Shaping a nanobody against ZapA

An alanine at the end of a helix marks this site on ZapA, a bacterial cell division protein. Its backbone is open to hydrogen bonding, and beside it lie a short loop and a hydrophobic patch edged with aspartates. All structures and binding outcomes described here are computed, and none has been measured.

The target sequence is: MAEVAIAINGRTFSIYCEDGQEQRVTDLSNYVDSRLKDIASAGAANSESHLLVLTSLMLSDEVFDLRQDLEGLSARLKNSEANQNDESEVAQVIDDLAQRIERLSARIKNAG

The starting nanobody is: EVQLVESGGGLVQAGGSLRLSCVASGITISGRIMAWYRQPPGNERDWVATIMGHITVYADSVKGRFTVSRDNAKNTLYLQMNSLEPEDTATYYCWDTEDKIWGQGTLVTVSS

Structure prediction before any mutation:
């Protein structure tokens, strides 16, 4: 068992994880803190707990959007197998998703 | 080059409505955390509203009267202002949290 110190909104927490997961926990905390700082700079939060609620909701909204994109891609791939003329539609969805993933990757790297 | 350009400000009588626009260039506003601020004459800049994904948050002074929205096809952020009061008189700015960019502002004057 490993212990990792993380910082969220300037507060330090101790988190325990499996050995070898320390960097992942650090990366997760940096991503959360980066998104939280963006929300704080946008003026929307009136307290630390409100800020954390908004951060949680935004991260969940992002997960919902990604799930919907994956479901849409899966449906188009099934249709593409049944209809060869849909190749350009599938390519466009893949390109759009790749760009979205690249933006998320950049946010993770900048946070770390 | 990233730019935000506000427009739609003007003189309006109390109880009236205006719609402000913030046209973005050099970035895609879809999914970004963006906000409206206002600076009353001789005062500091005050937060008005924030949009983050499908979530909107408003200052208490404007709740129920103002609505923030965006049109991704036009790359434009909107602020619909209804039931305007003289206290709403200010220069209104849009704000992009990711690139930390302000627009030039658009003046709204509400006469009694």
């Amino acid at each position: 068992m490993a212990e990792v110190a993380i910082a969220i909104n300037g507060r330090t927490f101790s988190i325990y994880c499996e050995d070898g997961q320390e960097q992942r926990v650090t990366d997760l905390s940096n991503y959360v803190d980066s998104r939280l700082k963006d929300i704080a700079s946008a003026g929307a939060a009136n307290s630390e707990s409100h800020l954390l609620v908004l951060t949680s909701l935004m991260l969940s909204d992002e997960v919902f959007d990604l799930r919907q994109d994956l479901e849409g891609l899966s449906a188009r791939l099934k249709n593409s197998e049944a209809n060869q003329n849909d190749e350009s539609e599938v390519a466009q969805v893949i390109d759009d998703l790749a760009q979205r993933i690249e933006r998320l990757s950049a946010r993770i790297k900048n946070a770390g | 080059e990233v730019q935000l350009v506000e427009s739609g400000g003007g003189l309006v009588q109390a109880g009236g409505s205006l719609r402000l626009s913030c046209v973005a260039s050099g970035i895609t506003i879809s999914g970004r955390i963006m906000a409206w601020y206002r600076q009353p004459p001789g005062n500091e800049r005050d937060w008005v509203a924030t949009i983050m994904g499908h979530i909107t948050v408003y200052a208490d002074s404007v709740k129920g009267r103002f609505t923030v929205s965006r049109d991704n096809a036009k790359n434009t952020l909107y602020l619909q202002m209804n039931s305007l009061e003289p206290e709403d008189t200010a220069t209104y700015y849009c704000w992009d949290t990711e690139d930390k960019i302000w627009g030039q502002g658009t003046l709204v004057t509400v006469s009694s």

Numbering is sequential along each chain and follows no antibody scheme. Residues belong to the nanobody unless assigned to ZapA. At the start, framework residues Y37 and W47, together with T50 and W95, hydrogen-bond to the backbone of that alanine, ZapA A42, or of its neighbours S41 and G43. Each variant is built from and compared with the current lead, initially this design.

The first variant, M52N, replaces a CDR2 methionine that rests against ZapA I39 and L54. Predicted binding is far weaker, with no reliable bound arrangement. A short, polar amide is probably a poor match for these hydrophobic side chains.

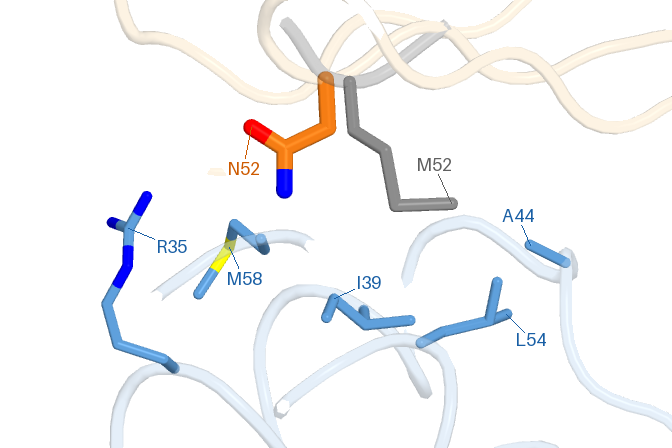
M52N is shown near ZapA I39, L54 and M58, with the old side chain gray, the new one orange and target residues blue. The close-ups each come from a single predicted structure, whose polar contacts are dashed; the description keeps to bonds found in a majority of the models.

A35I/T50Y/V57F alters a CDR1 alanine that grazes ZapA A42, the CDR2 threonine bonded to that residue's backbone, and a CDR2 valine touching ZapA A44 and L54. Computed binding goes down sharply, and the nanobody's placement is uncertain. Three larger side chains suggest crowding, though none can be singled out.

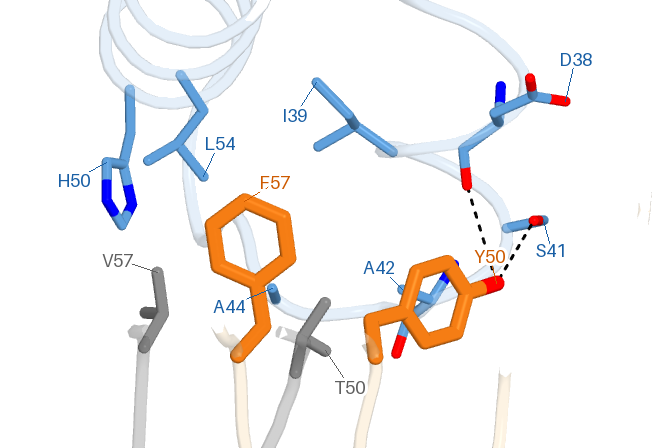
T50Y and V57F appear beside ZapA A42, A44 and L54.

In I33Y/G53N/V57A, the outgoing CDR1 isoleucine contacts ZapA D38 and M58, the CDR2 glycine brushes ZapA D61, and the valine meets ZapA A44 and L54. The variant is predicted to bind worse. No dependable structure emerges to explain why.

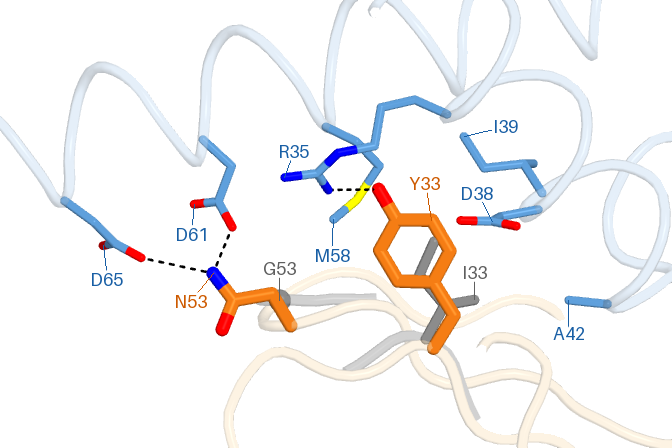
I33Y and G53N are drawn with ZapA D38, M58 and D61.

V57L lengthens the side chain facing ZapA A44 and L54. Predicted binding is about the same, so the starting design stays. Leucine keeps both contacts while T50 loses touch with ZapA A44, suggesting that the extra carbon fits but adds little.

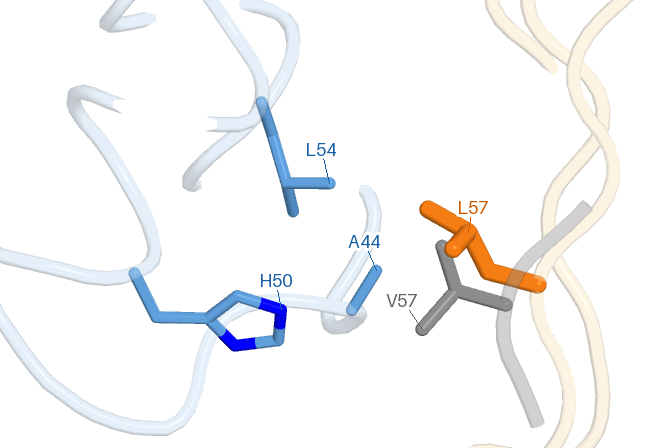
V57L is shown with ZapA A44 and L54.

T97A trims a CDR3 threonine lying against ZapA A42. Computed binding goes up greatly, and this variant becomes the current lead. Alanine retains the contact, although T50 stops packing against that residue. Neighbouring E98 gains a salt bridge to ZapA R35 but also approaches the like charge of ZapA D38. Shedding a branched, polar side chain may let the loop settle more comfortably against the helix.

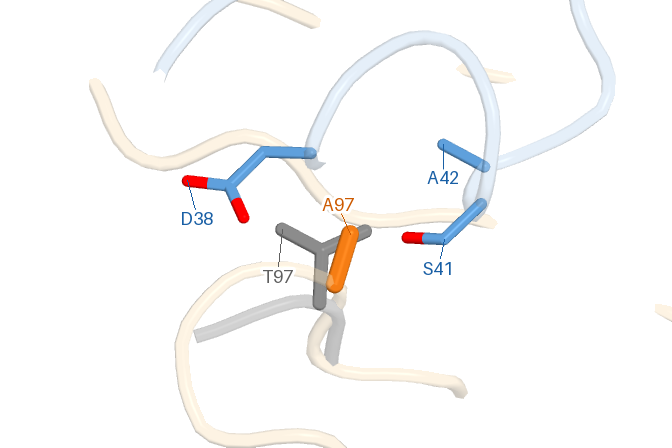
T97A is seen beside ZapA D38, S41 and A42.

G31F/M52Y/H54P changes a CDR1 glycine that skims ZapA R35, the methionine now covering ZapA I39, L54 and M58, and a CDR2 histidine that hydrogen-bonds to ZapA D61 through both backbone and side chain. Predicted binding is much weaker, and no clear complex forms in the model. Proline cannot donate either bond and the aromatic rings may not fit, but these effects cannot be separated.

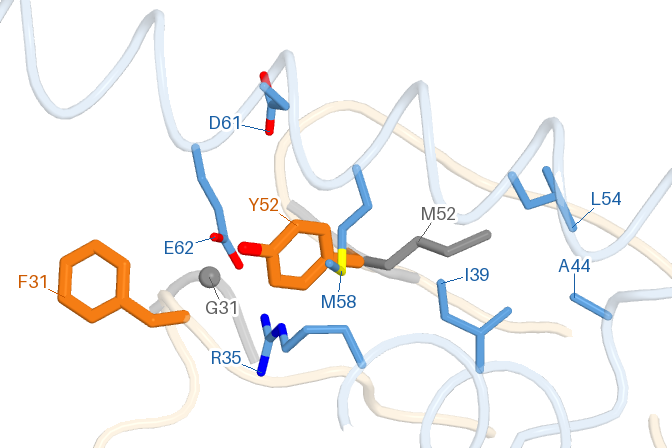
M52Y and G31F are overlaid on the earlier design's pose near ZapA R35, I39, L54 and M58.

T50I/M52F/H54N replaces the same methionine and histidine, along with the threonine bonded to ZapA A42. This variant is predicted to bind far worse and lacks a trustworthy placement. Possible causes include the missing hydroxyl, a rigid ring in place of flexible methionine, and a shorter reach toward ZapA D61.

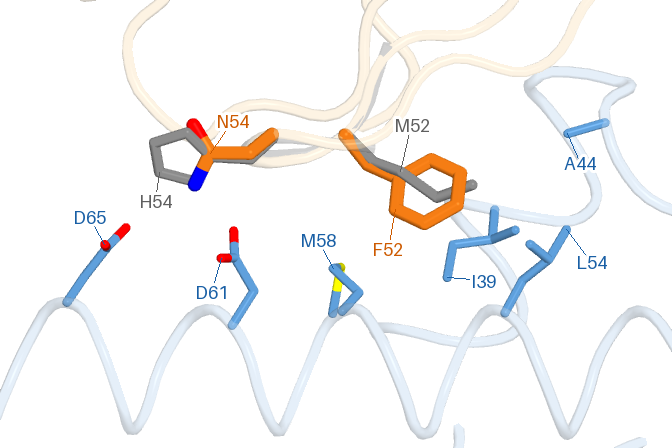
M52F and H54N are overlaid on the earlier design's pose near ZapA I39, L54 and D61.

A97G removes the methyl group touching ZapA A42. Computed binding goes down, even though the glycine backbone bonds to ZapA S41 and W95 gains contact with ZapA A42. Alanine may offer a useful balance, being compact while still packing and restraining the loop.

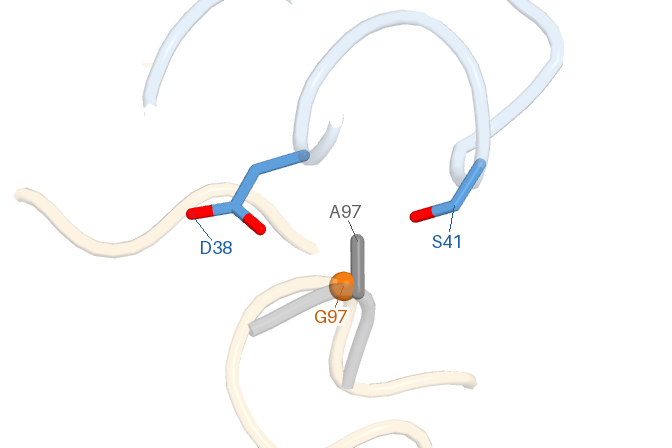
A97G is shown near ZapA D38 and S41, with the old binder laid onto the new pose.

G31P/H54Y/A97Y acts on residues that meet ZapA R35, D61 and A42, respectively. Predicted binding is far weaker, and the geometry is unresolved. Tyrosine may be too large at 97, although either accompanying substitution could also be responsible.

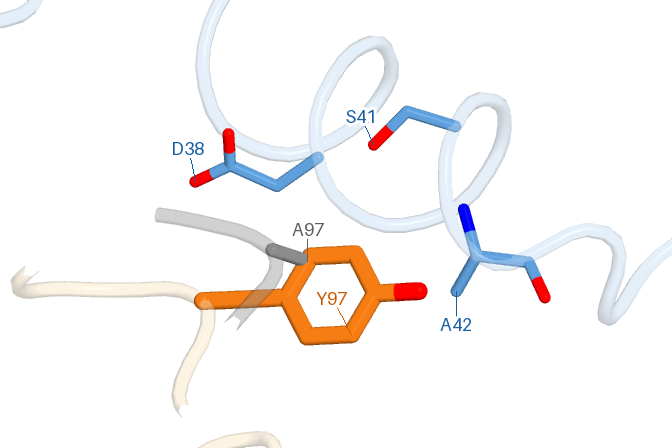
A97Y appears with ZapA D38, S41 and A42.

E98P replaces the CDR3 glutamate that pairs with ZapA R35 and sits near ZapA D38. Computed binding hardly moves, and the current lead is retained. Proline lightly touches ZapA D38, A97 shifts onto that aspartate, and W95 takes over its contact with ZapA A42. Losing an attraction and a repulsion together may roughly cancel.

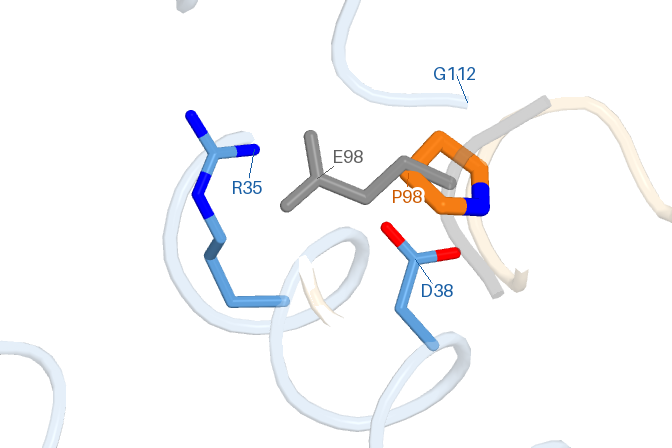
E98P is drawn beside ZapA R35 and D38.

I33Y/T50S/I55L changes the isoleucine over ZapA D38, I39 and M58, the threonine at ZapA A42 and A44, and a CDR2 isoleucine against ZapA L57. The variant is predicted to bind much worse. Tyrosine adds a hydrogen bond to ZapA R35, serine keeps its bond but leaves ZapA A44, and leucine moves to ZapA M58. Meanwhile Y37 loses its bond to ZapA G43, M52 its contact with ZapA L54, and H54 its backbone bond to ZapA D61. These scattered losses suggest that the whole interface is displaced.

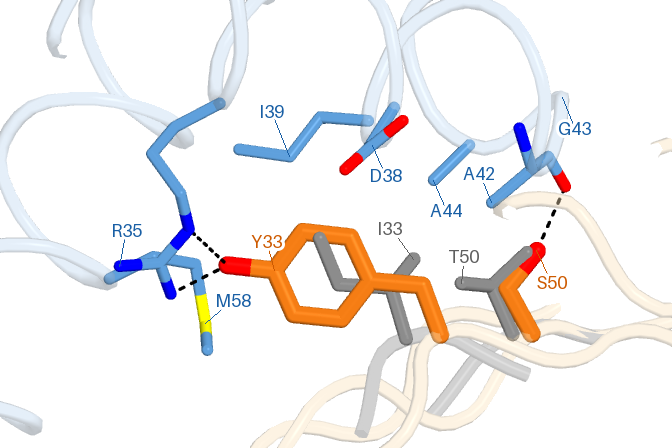
I33Y and T50S are shown among ZapA R35, D38, A42 and M58.

S30R/I33V/E98P alters a CDR1 serine with no stable target contact, the isoleucine over ZapA D38, I39 and M58, and the glutamate paired with ZapA R35. Predicted binding is stronger, and all three substitutions join T97A in the current lead. Arginine forms a salt bridge with ZapA D69, valine preserves the isoleucine's contacts, and P98 and A97 lie against ZapA D38, which loses a salt bridge to the nanobody's K100. Since E98P alone makes little difference, the new charge pair is a plausible contributor, but its effect is not isolated from that of the smaller valine.

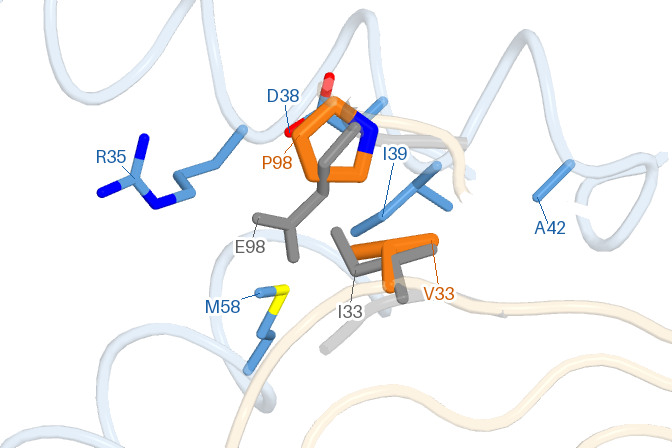
I33V and E98P appear with ZapA R35, D38, I39 and M58.

A35W enlarges an alanine that now sits against ZapA A42. Computed binding goes down steeply, leaving no credible bound structure. There is probably no room for an indole ring so near the target helix.

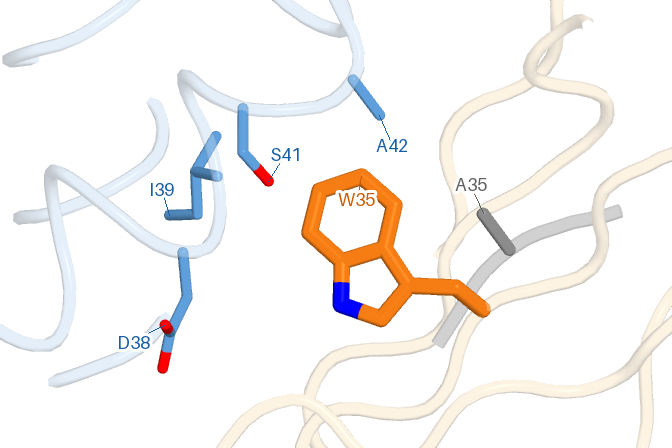
A35W is seen near ZapA I39, S41 and A42.

G53R adds a long, charged side chain where glycine only brushes ZapA D61. Predicted binding is essentially unchanged, and the substitution is not kept. Arginine contacts ZapA D61 and E62 and forms a salt bridge with ZapA D65. The cost of ordering and desolvating it may offset these gains.

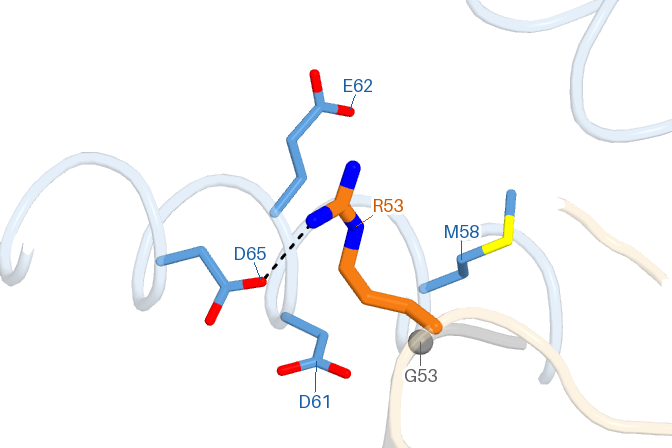
G53R is drawn with ZapA D61, E62 and D65.

V33Y replaces the valine nestled against ZapA D38, I39 and M58. The variant is predicted to bind far worse. Tyrosine keeps those contacts and reaches ZapA R35, but hydrogen bonds disappear from Y37 to ZapA S41, from W47 to ZapA A42, and from the H54 backbone to ZapA D61. The ring probably wedges the partners apart, consistent with both earlier variants carrying Y33.

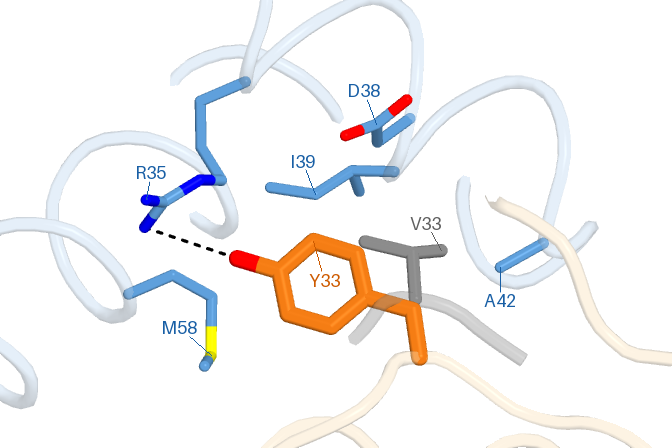
V33Y is shown among ZapA R35, D38, I39 and M58.

W95M exchanges a CDR3 tryptophan resting on ZapA A42. Computed binding stays about level, and the current lead stands. Methionine makes the same contact, so the ring appears dispensable.

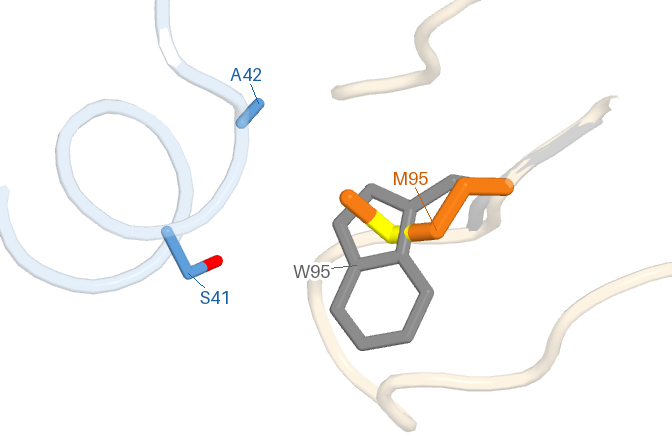
W95M appears beside ZapA S41 and A42.

T50F/G53Y/I55W places aromatic rings at CDR2 positions that meet ZapA A42 and A44, D61, and L57, respectively. Predicted binding is much weaker, with no settled orientation. Crowding and loss of the threonine hydroxyl are likely explanations, though individual contributions are unknown.

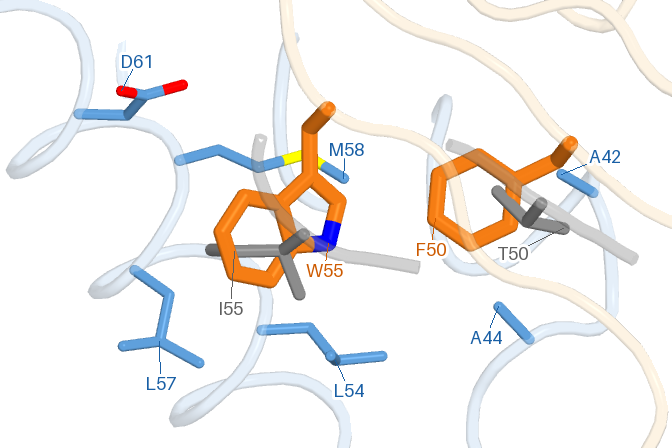
T50F and I55W are drawn with ZapA A42, A44 and L57.

The best design overall is S30R/I33V/T97A/E98P. It is predicted to bind far better than the starting nanobody, and its interface is modelled with moderate confidence.

Its sequence is: EVQLVESGGGLVQAGGSLRLSCVASGITIRGRVMAWYRQPPGNERDWVATIMGHITVYADSVKGRFTVSRDNAKNTLYLQMNSLEPEDTATYYCWDAPDKIWGQGTLVTVSS

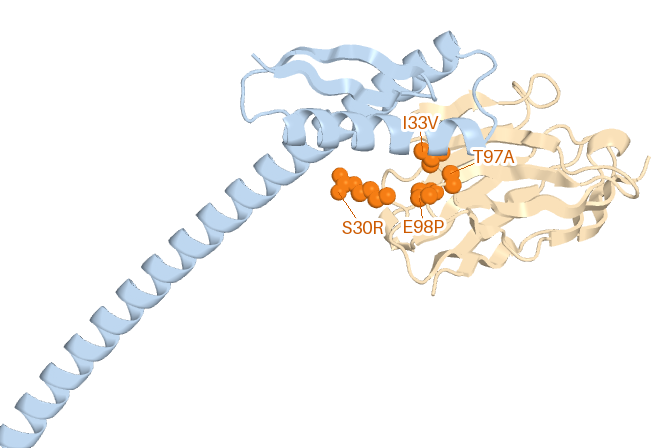
The final complex shows ZapA in pale blue and the nanobody in pale orange, with side chains that differ from the start as orange spheres.

The predictions favor a binder that fits closely around ZapA S41 to A44, with Y37, W47 and T50 supplying hydrogen bonds to the target backbone. Compact side chains suit the positions nearby: valine or isoleucine at 33, alanine at 35, and especially alanine at 97, where it outperforms both threonine and glycine. Hydrophobic M52, I55 and V57 cover the patch formed by ZapA I39, L54, L57 and M58. Along the acidic edge, H54 hydrogen-bonds to ZapA D61 and R30 pairs with ZapA D69.

The models tolerate arginine at 53, leucine at 57, methionine at 95 and proline at 98, with no clear gain from any alone. They argue against large rings at 33 or 35, a short polar residue at 52, and glycine at 97. Changes at 50 and 54 also warrant caution, although they are tested only in combinations. Above all, the predictions favor preserving the hydrogen bonds around ZapA A42 and D61 over adding contacts with bulkier side chains.